The target is a peptidase from Actinomycetes, or possibly one domain of it: MRARRRAARGPLALPGPLSPASVPAHRTPREEFDHLVAGVLAPLEKHFDAEPDEVEVVVEDVPLLPADWTDEVPLSNLSRRGDVALVVLYRRPLTDRCTSRVELEDRVWDVVLHRLAEVWQVSPDDLDPR

Our starting binder is a nanobody: QVQLVETGGGLVQPGGSLRLSCTASGFTSNNALENWVRQAPGKGLEWLSGIRVDDGKIYYADSVKGRFTISRDNAKNTLYLQMNSLQPDDTAVYFCARWEFITDWIITTYWGQGTQVTVSS

The predicted pose of the binder on its target:
Amino acid sequence: MRARRRAARGPLALPGPLSPASVPAHRTPREEFDHLVAGVLAPLEKHFDAEPDEVEVVVEDVPLLPADWTDEVPLSNLSRRGDVALVVLYRRPLTDRCTSRVELEDRVWDVVLHRLAEVWQVSPDDLDPR
Amino acid sequence: QVQLVETGGGLVQPGGSLRLSCTASGFTSNNALENWVRQAPGKGLEWLSGIRVDDGKIYYADSVKGRFTISRDNAKNTLYLQMNSLQPDDTAVYFCARWEFITDWIITTYWGQGTQVTVSS
Repeated sequence: MRARRRAARGPLALPGPLSPASVPAHRTPREEFDHLVAGVLAPLEKHFDAEPDEVEVVVEDVPLLPADWTDEVPLSNLSRRGDVALVVLYRRPLTDRCTSRVELEDRVWDVVLHRLAEVWQVSPDDLDPR
Repeated sequence: QVQLVETGGGLVQPGGSLRLSCTASGFTSNNALENWVRQAPGKGLEWLSGIRVDDGKIYYADSVKGRFTISRDNAKNTLYLQMNSLQPDDTAVYFCARWEFITDWIITTYWGQGTQVTVSS
């Protein structure tokens, strides 16, 4: 529960159906990505409550890379410090490799599922509700 | 199973030098970048330098080029950072971090506990 709440509350602050009229109707690209990630996490929320290891899912725009980086730009980074795992999704690399919102959603789903499976040491098939 | 342990931090006067060490154990892949990262009080993480385990390619942040030298002893699985001409704004906790490449674009990062470096008169 704590990990799911933190992931849901991070950069994923989105207006709801009953938001005040003064809330901007248009989202920034970051806010749209945050909304997409929230949609990806929603089907998985029962696992956050059931699994013992804490995990937080966060979004960064780009990875910090050396200026002369010659390899592929990372899409995701799983970082562990103490009892908490941090799954970082890199918005620009993920978005730039996709041509549609559907493709992006599928890619983000696949990355998140496999990273969480790694944290909880289970098969991705065990987490996938579909 | 995997572990990174930093040593070598301490108190040093401005203009001084320190060498940090990070010993890695339990890792089975060489498809990795080993890095030094620091966090100054009240600030975010700052990546400083990295070295590829397999071929030894070295990267530096512009902020430390010329003052810091990264190296690795492959026989001892030990990463080093030689820091020269230290200034008070180099005061930070210094972390060893290892980026394991699961694929060319998917990383798992392992962290050491950090070692405190304080530069003060």

We number each chain sequentially, without an antibody scheme. The site comprises a target loop from Leu64 to Leu75, a strand from Ser76 to Arg81, and a helix bearing Arg115 and Glu118. Several binder side chains gather around the loop's Trp69, while CDR3 pairs with the strand, backbone to backbone. Every structure and outcome here is computed, and none has been checked by experiment.

We begin with p.Arg52Lys and p.Trp105Pro. Binder Arg52 forms a salt bridge with target Asp71, while Trp105 rests against target Glu72 and Leu75. In this binder, the pair is predicted to leave binding about the same, so the start remains the current lead. Lysine preserves the bridge and proline keeps a backbone hydrogen bond to Leu75, which may explain the tolerance.

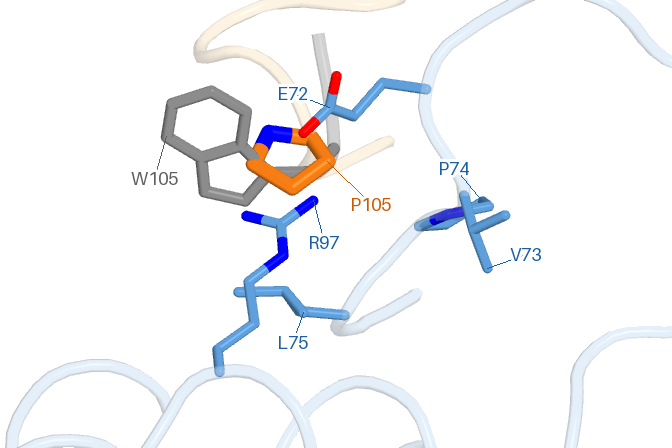
Here is p.Trp105Pro near target Glu72, Pro74 and Leu75, with the old side chain gray, the new one orange and target residues blue. Throughout, dashed lines are the polar contacts of just the one model drawn; the text goes by what most predictions agree on, which may be fewer bonds.

Next come p.Ile107Thr and p.Thr108Phe. Ile107 pairs with the target strand, and Thr108 hydrogen-bonds to target Arg115 and Glu118. This form is predicted to perform far worse than the current lead. No reliable bound structure emerges, though a phenyl ring plausibly suits those charged neighbours poorly.

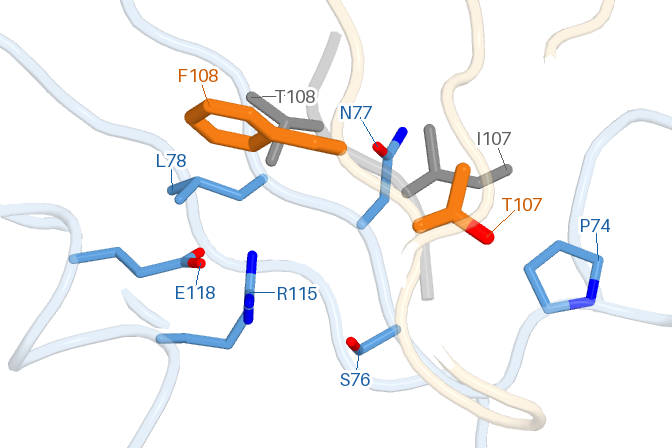
We see p.Ile107Thr and p.Thr108Phe with target Ser76, Leu78, Arg115 and Glu118.

Now take p.Leu33Met and p.Asp104Tyr, replacing residues that touch target Trp69 and Glu72, respectively. This variant's modelled engagement with the target likely fades. Its placement is uncertain, so contacts cannot tell us why.

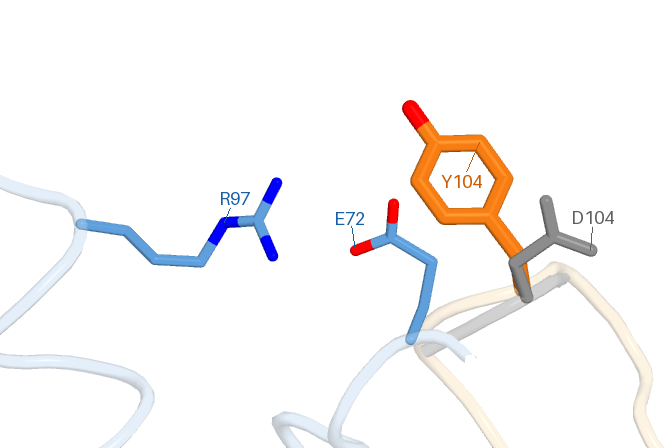
This is p.Asp104Tyr beside target Glu72 and Arg97.

Consider p.Arg52Lys with p.Ile106Phe. Arg52 bridges to target Asp71, and Ile106 leans on target Arg115. Together the mutations boost predicted binding, and this becomes the current lead. The bridge survives, and Phe106 reaches target Leu75 and Val111 as well as Arg115, although binder Thr109 loses a backbone hydrogen bond to target Asn77. The ring may cover that hydrophobic patch more fully, but neither mutation is tested alone.

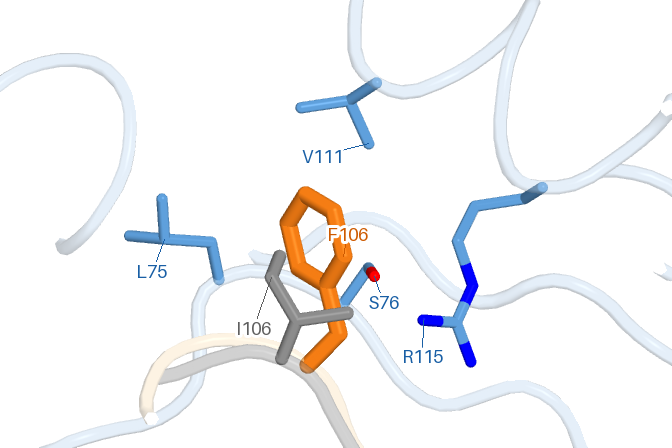
Target Leu75, Val111 and Arg115 appear around p.Ile106Phe.

At those same positions, p.Lys52His and p.Phe106Arg replace the partner of target Asp71 and the ring against the helix. This form is expected to perform worse than the current lead. Without a dependable structure, we can only suspect that histidine bridges poorly, or that arginine is unwelcome beside target Arg115.

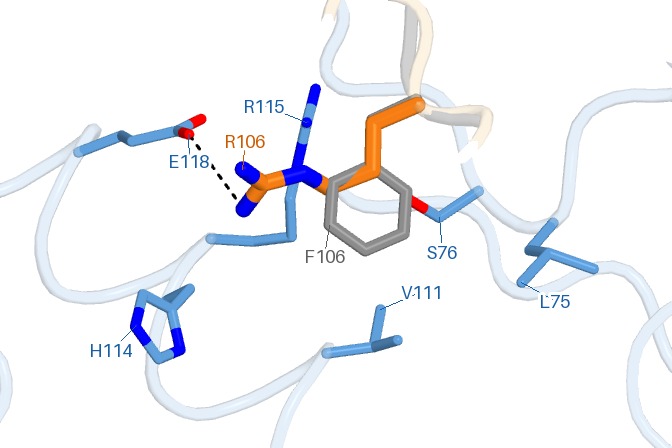
Here p.Phe106Arg is drawn with target Val111, His114 and Arg115.

With p.Lys52Asn and p.Thr108Ile, we change the residues bonded to target Asp71 and to target Arg115 and Glu118. Engagement is predicted to fade sharply. Again the binder cannot be placed with confidence, but removing a charge and a hydroxyl could cost polar contacts at both spots.

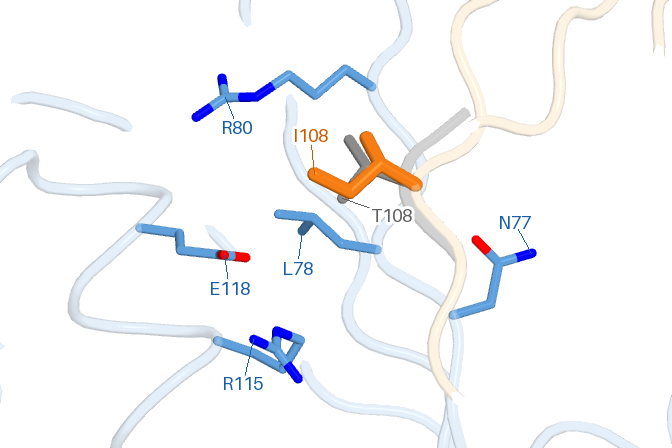
We see p.Thr108Ile near target Leu78, Arg115 and Glu118.

We turn to p.Asp104Ser and p.Thr109Pro. Asp104 touches target Glu72, while Thr109 hydrogen-bonds to target Asn77 and the backbone of Leu78 and Arg80. In this binder, the pair reduces predicted binding. Ser104 gains a hydrogen bond to Glu72, but Pro109 makes none with the strand, and binder Thr108 loses its bond to target Arg115. Proline, lacking both a hydroxyl and an amide hydrogen, probably pairs poorly here.

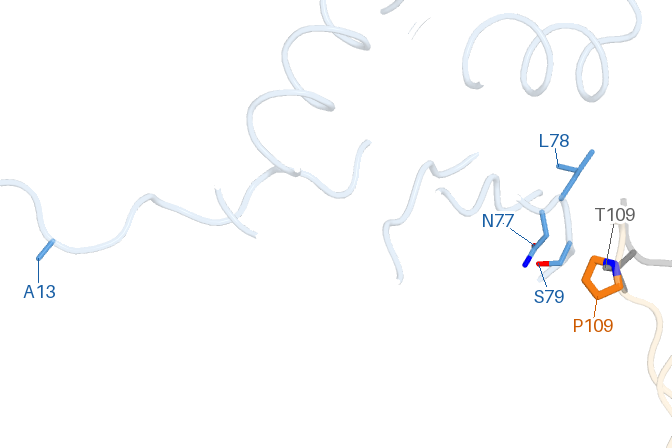
This is p.Thr109Pro alongside target Asn77, Leu78 and Ser79.

Next are p.Trp99Ile and p.Tyr110Glu. Trp99 lies against target Leu65, and Tyr110 has no consistent target contact. This form is computed to perform far better than the current lead, and takes its place. Ile99 only grazes target Leu64 and Leu65, and Glu110 finds no steady partner, but the binder shifts. Its Trp47 now meets target Leu64, Phe106 meets target Ser76, and Thr109 regains its backbone bond to target Asn77. Meanwhile, binder Lys57 and Thr108 lose hydrogen bonds to target Thr70 and Glu118, respectively. The benefit may be indirect, through how the binder sits, and we cannot assign it to either mutation.

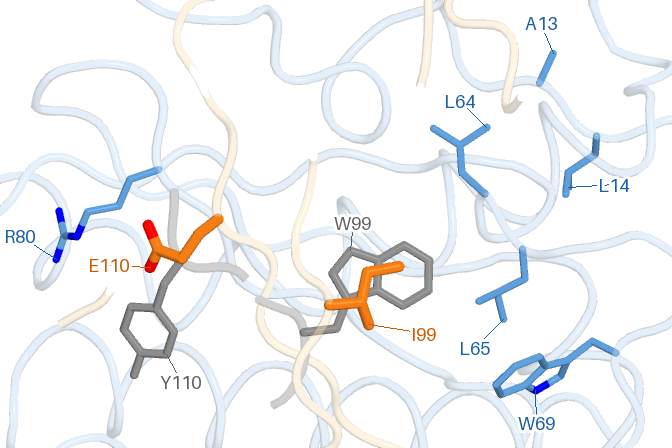
Target Leu64, Leu65, Trp69 and Arg80 accompany p.Trp99Ile and p.Tyr110Glu.

Now consider p.Asp104His and p.Thr109Tyr. Asp104 just brushes target Glu72, and Thr109 bonds to target Asn77 and Leu78. This variant's modelled engagement likely falls steeply. His104 touches Glu72, while Tyr109 reaches target Leu64 and gives up the side-chain bond to Asn77 and the pairing with Leu78. The bulky ring may pull this position off the strand.

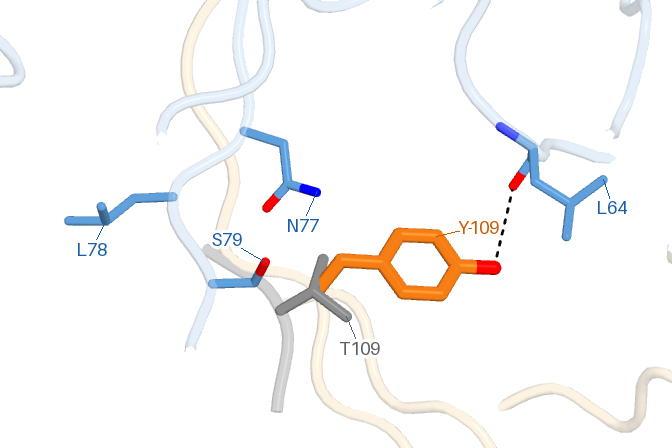
Here is p.Thr109Tyr with target Leu64, Asn77 and Leu78.

In p.Trp105Val with p.Ile107Pro, both original residues pair with the target backbone, Trp105 at Leu75 and Ile107 at Ser76 and Leu78. The mutations reduce predicted binding. The bonds to Leu75 and Ser76 disappear, and binder Asp104 sits near the like-charged target Glu72. Frayed backbone pairing is a plausible cause.

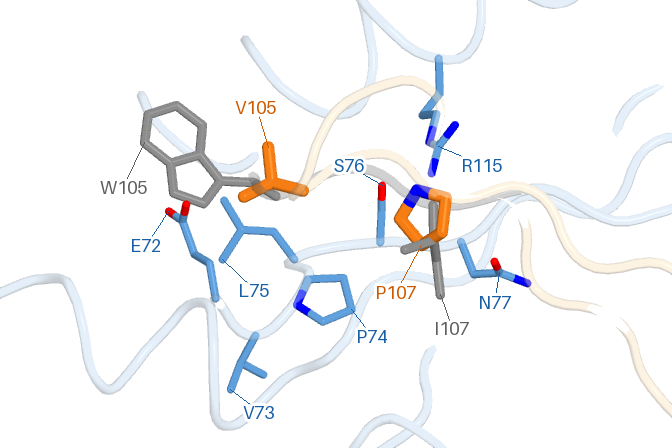
We see p.Trp105Val and p.Ile107Pro along target Glu72 through Asn77.

Take p.Phe106Thr and p.Thr109Pro. Phe106 now contacts target Ser76, Val111, His114 and Arg115, and Thr109 holds the strand. This form is predicted to perform far worse than the current lead. There is no trustworthy structure to inspect, but helix packing and strand pairing may both suffer.

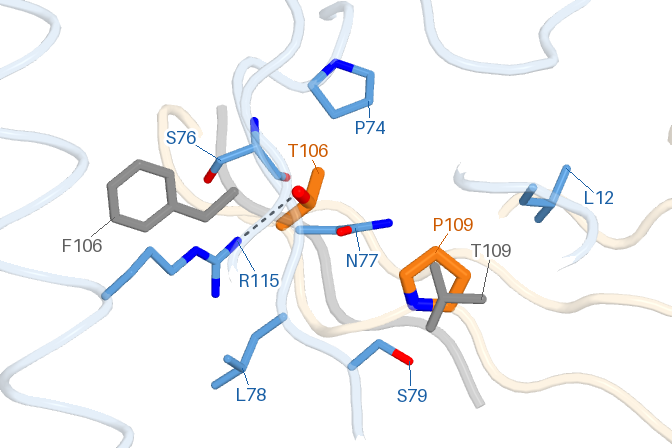
Target Ser76, Asn77, Leu78 and Arg115 are drawn with p.Phe106Thr and p.Thr109Pro.

Then comes p.Thr108Asp, where threonine only skims target Asn77, Leu78, Arg115 and Glu118. Modelled engagement likely intensifies, and this becomes the current lead. Asp108 forms a salt bridge with Arg115, and binder Trp105 adds a backbone bond to target Ser76. These gains apparently outweigh the nearby negative charge of Glu118.

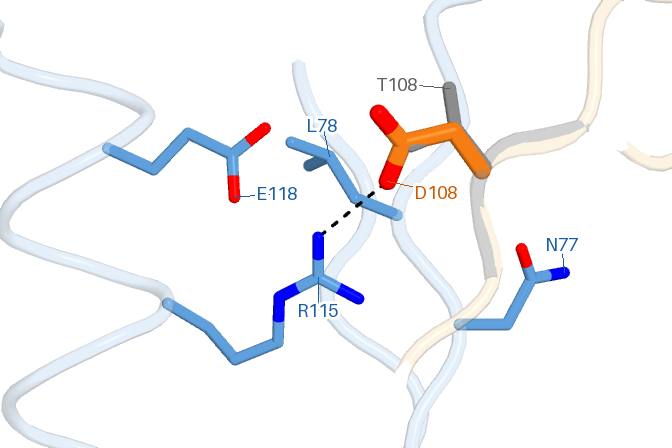
This is p.Thr108Asp near target Arg115 and Glu118.

With p.Lys52Tyr, we replace a lysine that in the current lead rests on target Trp69. In this binder, the mutation greatly reduces predicted binding. Tyr52 scarcely reaches Trp69, and binder Leu33 and Tyr59 both lose contact with it. A rigid ring seems to disrupt a cluster that accommodates a flexible chain.

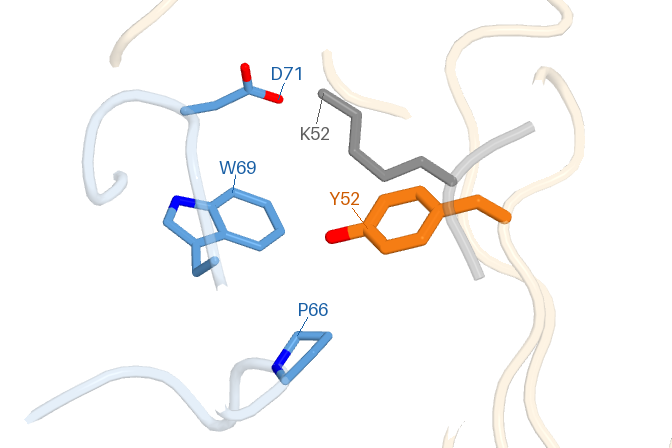
Here p.Lys52Tyr appears with target Pro66, Trp69 and Asp71.

Next we have p.Phe101Leu and p.Ile107Phe. Phe101 touches target Trp69, while Ile107 lies against target Pro74 and Asn77 and bonds through its backbone to target Arg115. This form is expected to perform worse than the current lead. Leu101 still touches Trp69. Phe107 keeps the strand pairing and reaches target Leu65 and Trp69, but loses Asn77 and Arg115, perhaps an unfavorable trade.

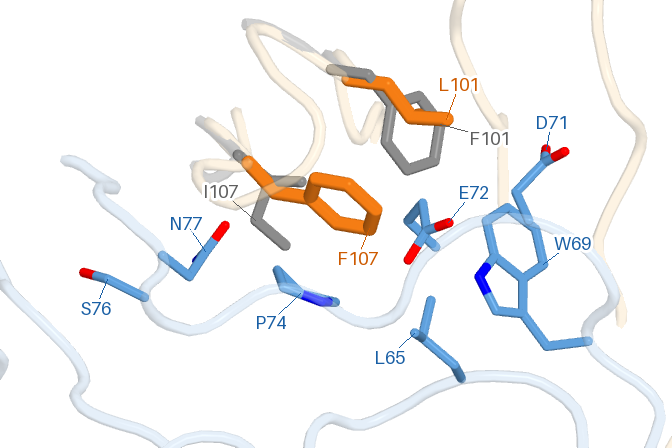
We see p.Phe101Leu and p.Ile107Phe among target Leu65, Trp69, Pro74 and Asn77.

Consider p.Phe106Leu and p.Thr109Ala, which replace the ring on the target helix and the hydroxyl bonded to target Asn77. Engagement is predicted to fade sharply. Leu106 retains only target Arg115, and Ala109 keeps its backbone bonds but loses the side-chain one. This suggests that backbone pairing needs support from side chains.

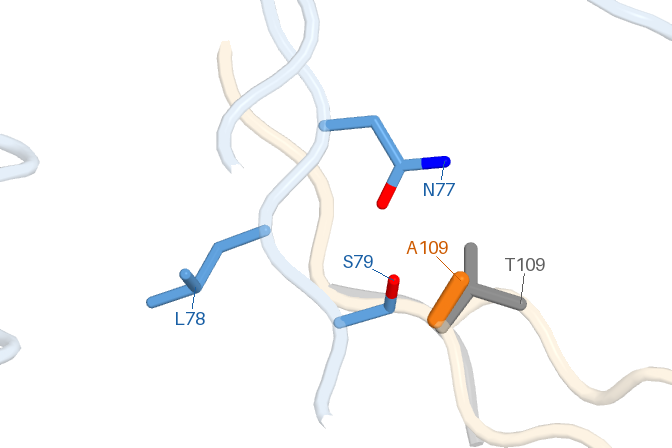
Target Asn77, Leu78 and Ser79 are shown beside p.Thr109Ala.

The best design overall, predicted to bind far better than the start, carries p.Arg52Lys, p.Trp99Ile, p.Ile106Phe, p.Thr108Asp and p.Tyr110Glu: QVQLVETGGGLVQPGGSLRLSCTASGFTSNNALENWVRQAPGKGLEWLSGIKVDDGKIYYADSVKGRFTISRDNAKNTLYLQMNSLQPDDTAVYFCARIEFITDWFIDTEWGQGTQVTVSS

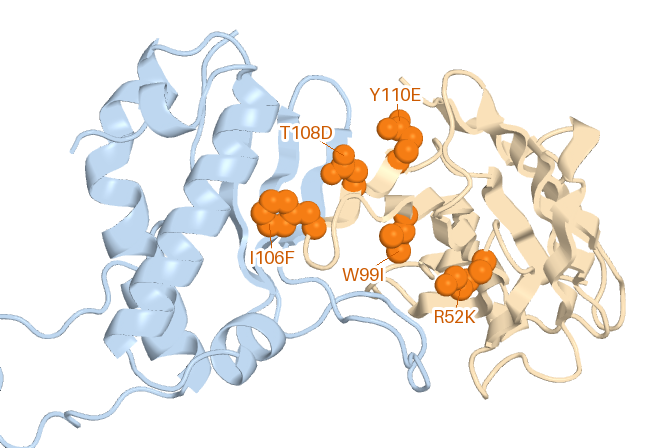
The whole final complex shows the target in pale blue and the binder in pale orange, with side chains that differ from the start as orange spheres.

So what does this target want? The predictions favor a CDR3 whose backbone, at positions 105, 107 and 109, pairs with target Leu75, Ser76 and Leu78. Along that stretch they favor phenylalanine at 106 against the helix, isoleucine at 107, aspartate at 108 facing target Arg115, and threonine at 109 bonding to target Asn77. Around target Trp69, they favor a flexible lysine at 52 alongside binder Leu33, Tyr59 and Phe101. Binder Ile99 and Glu110 are favored as a pair, despite little direct contact.

The predictions argue against tyrosine at 52. Less certainly, since these mutations come in pairs, they also disfavor losing the ring at 106, putting hydrophobic groups at 108, and replacing Ile107 or Thr109, whether with proline or with larger or smaller side chains.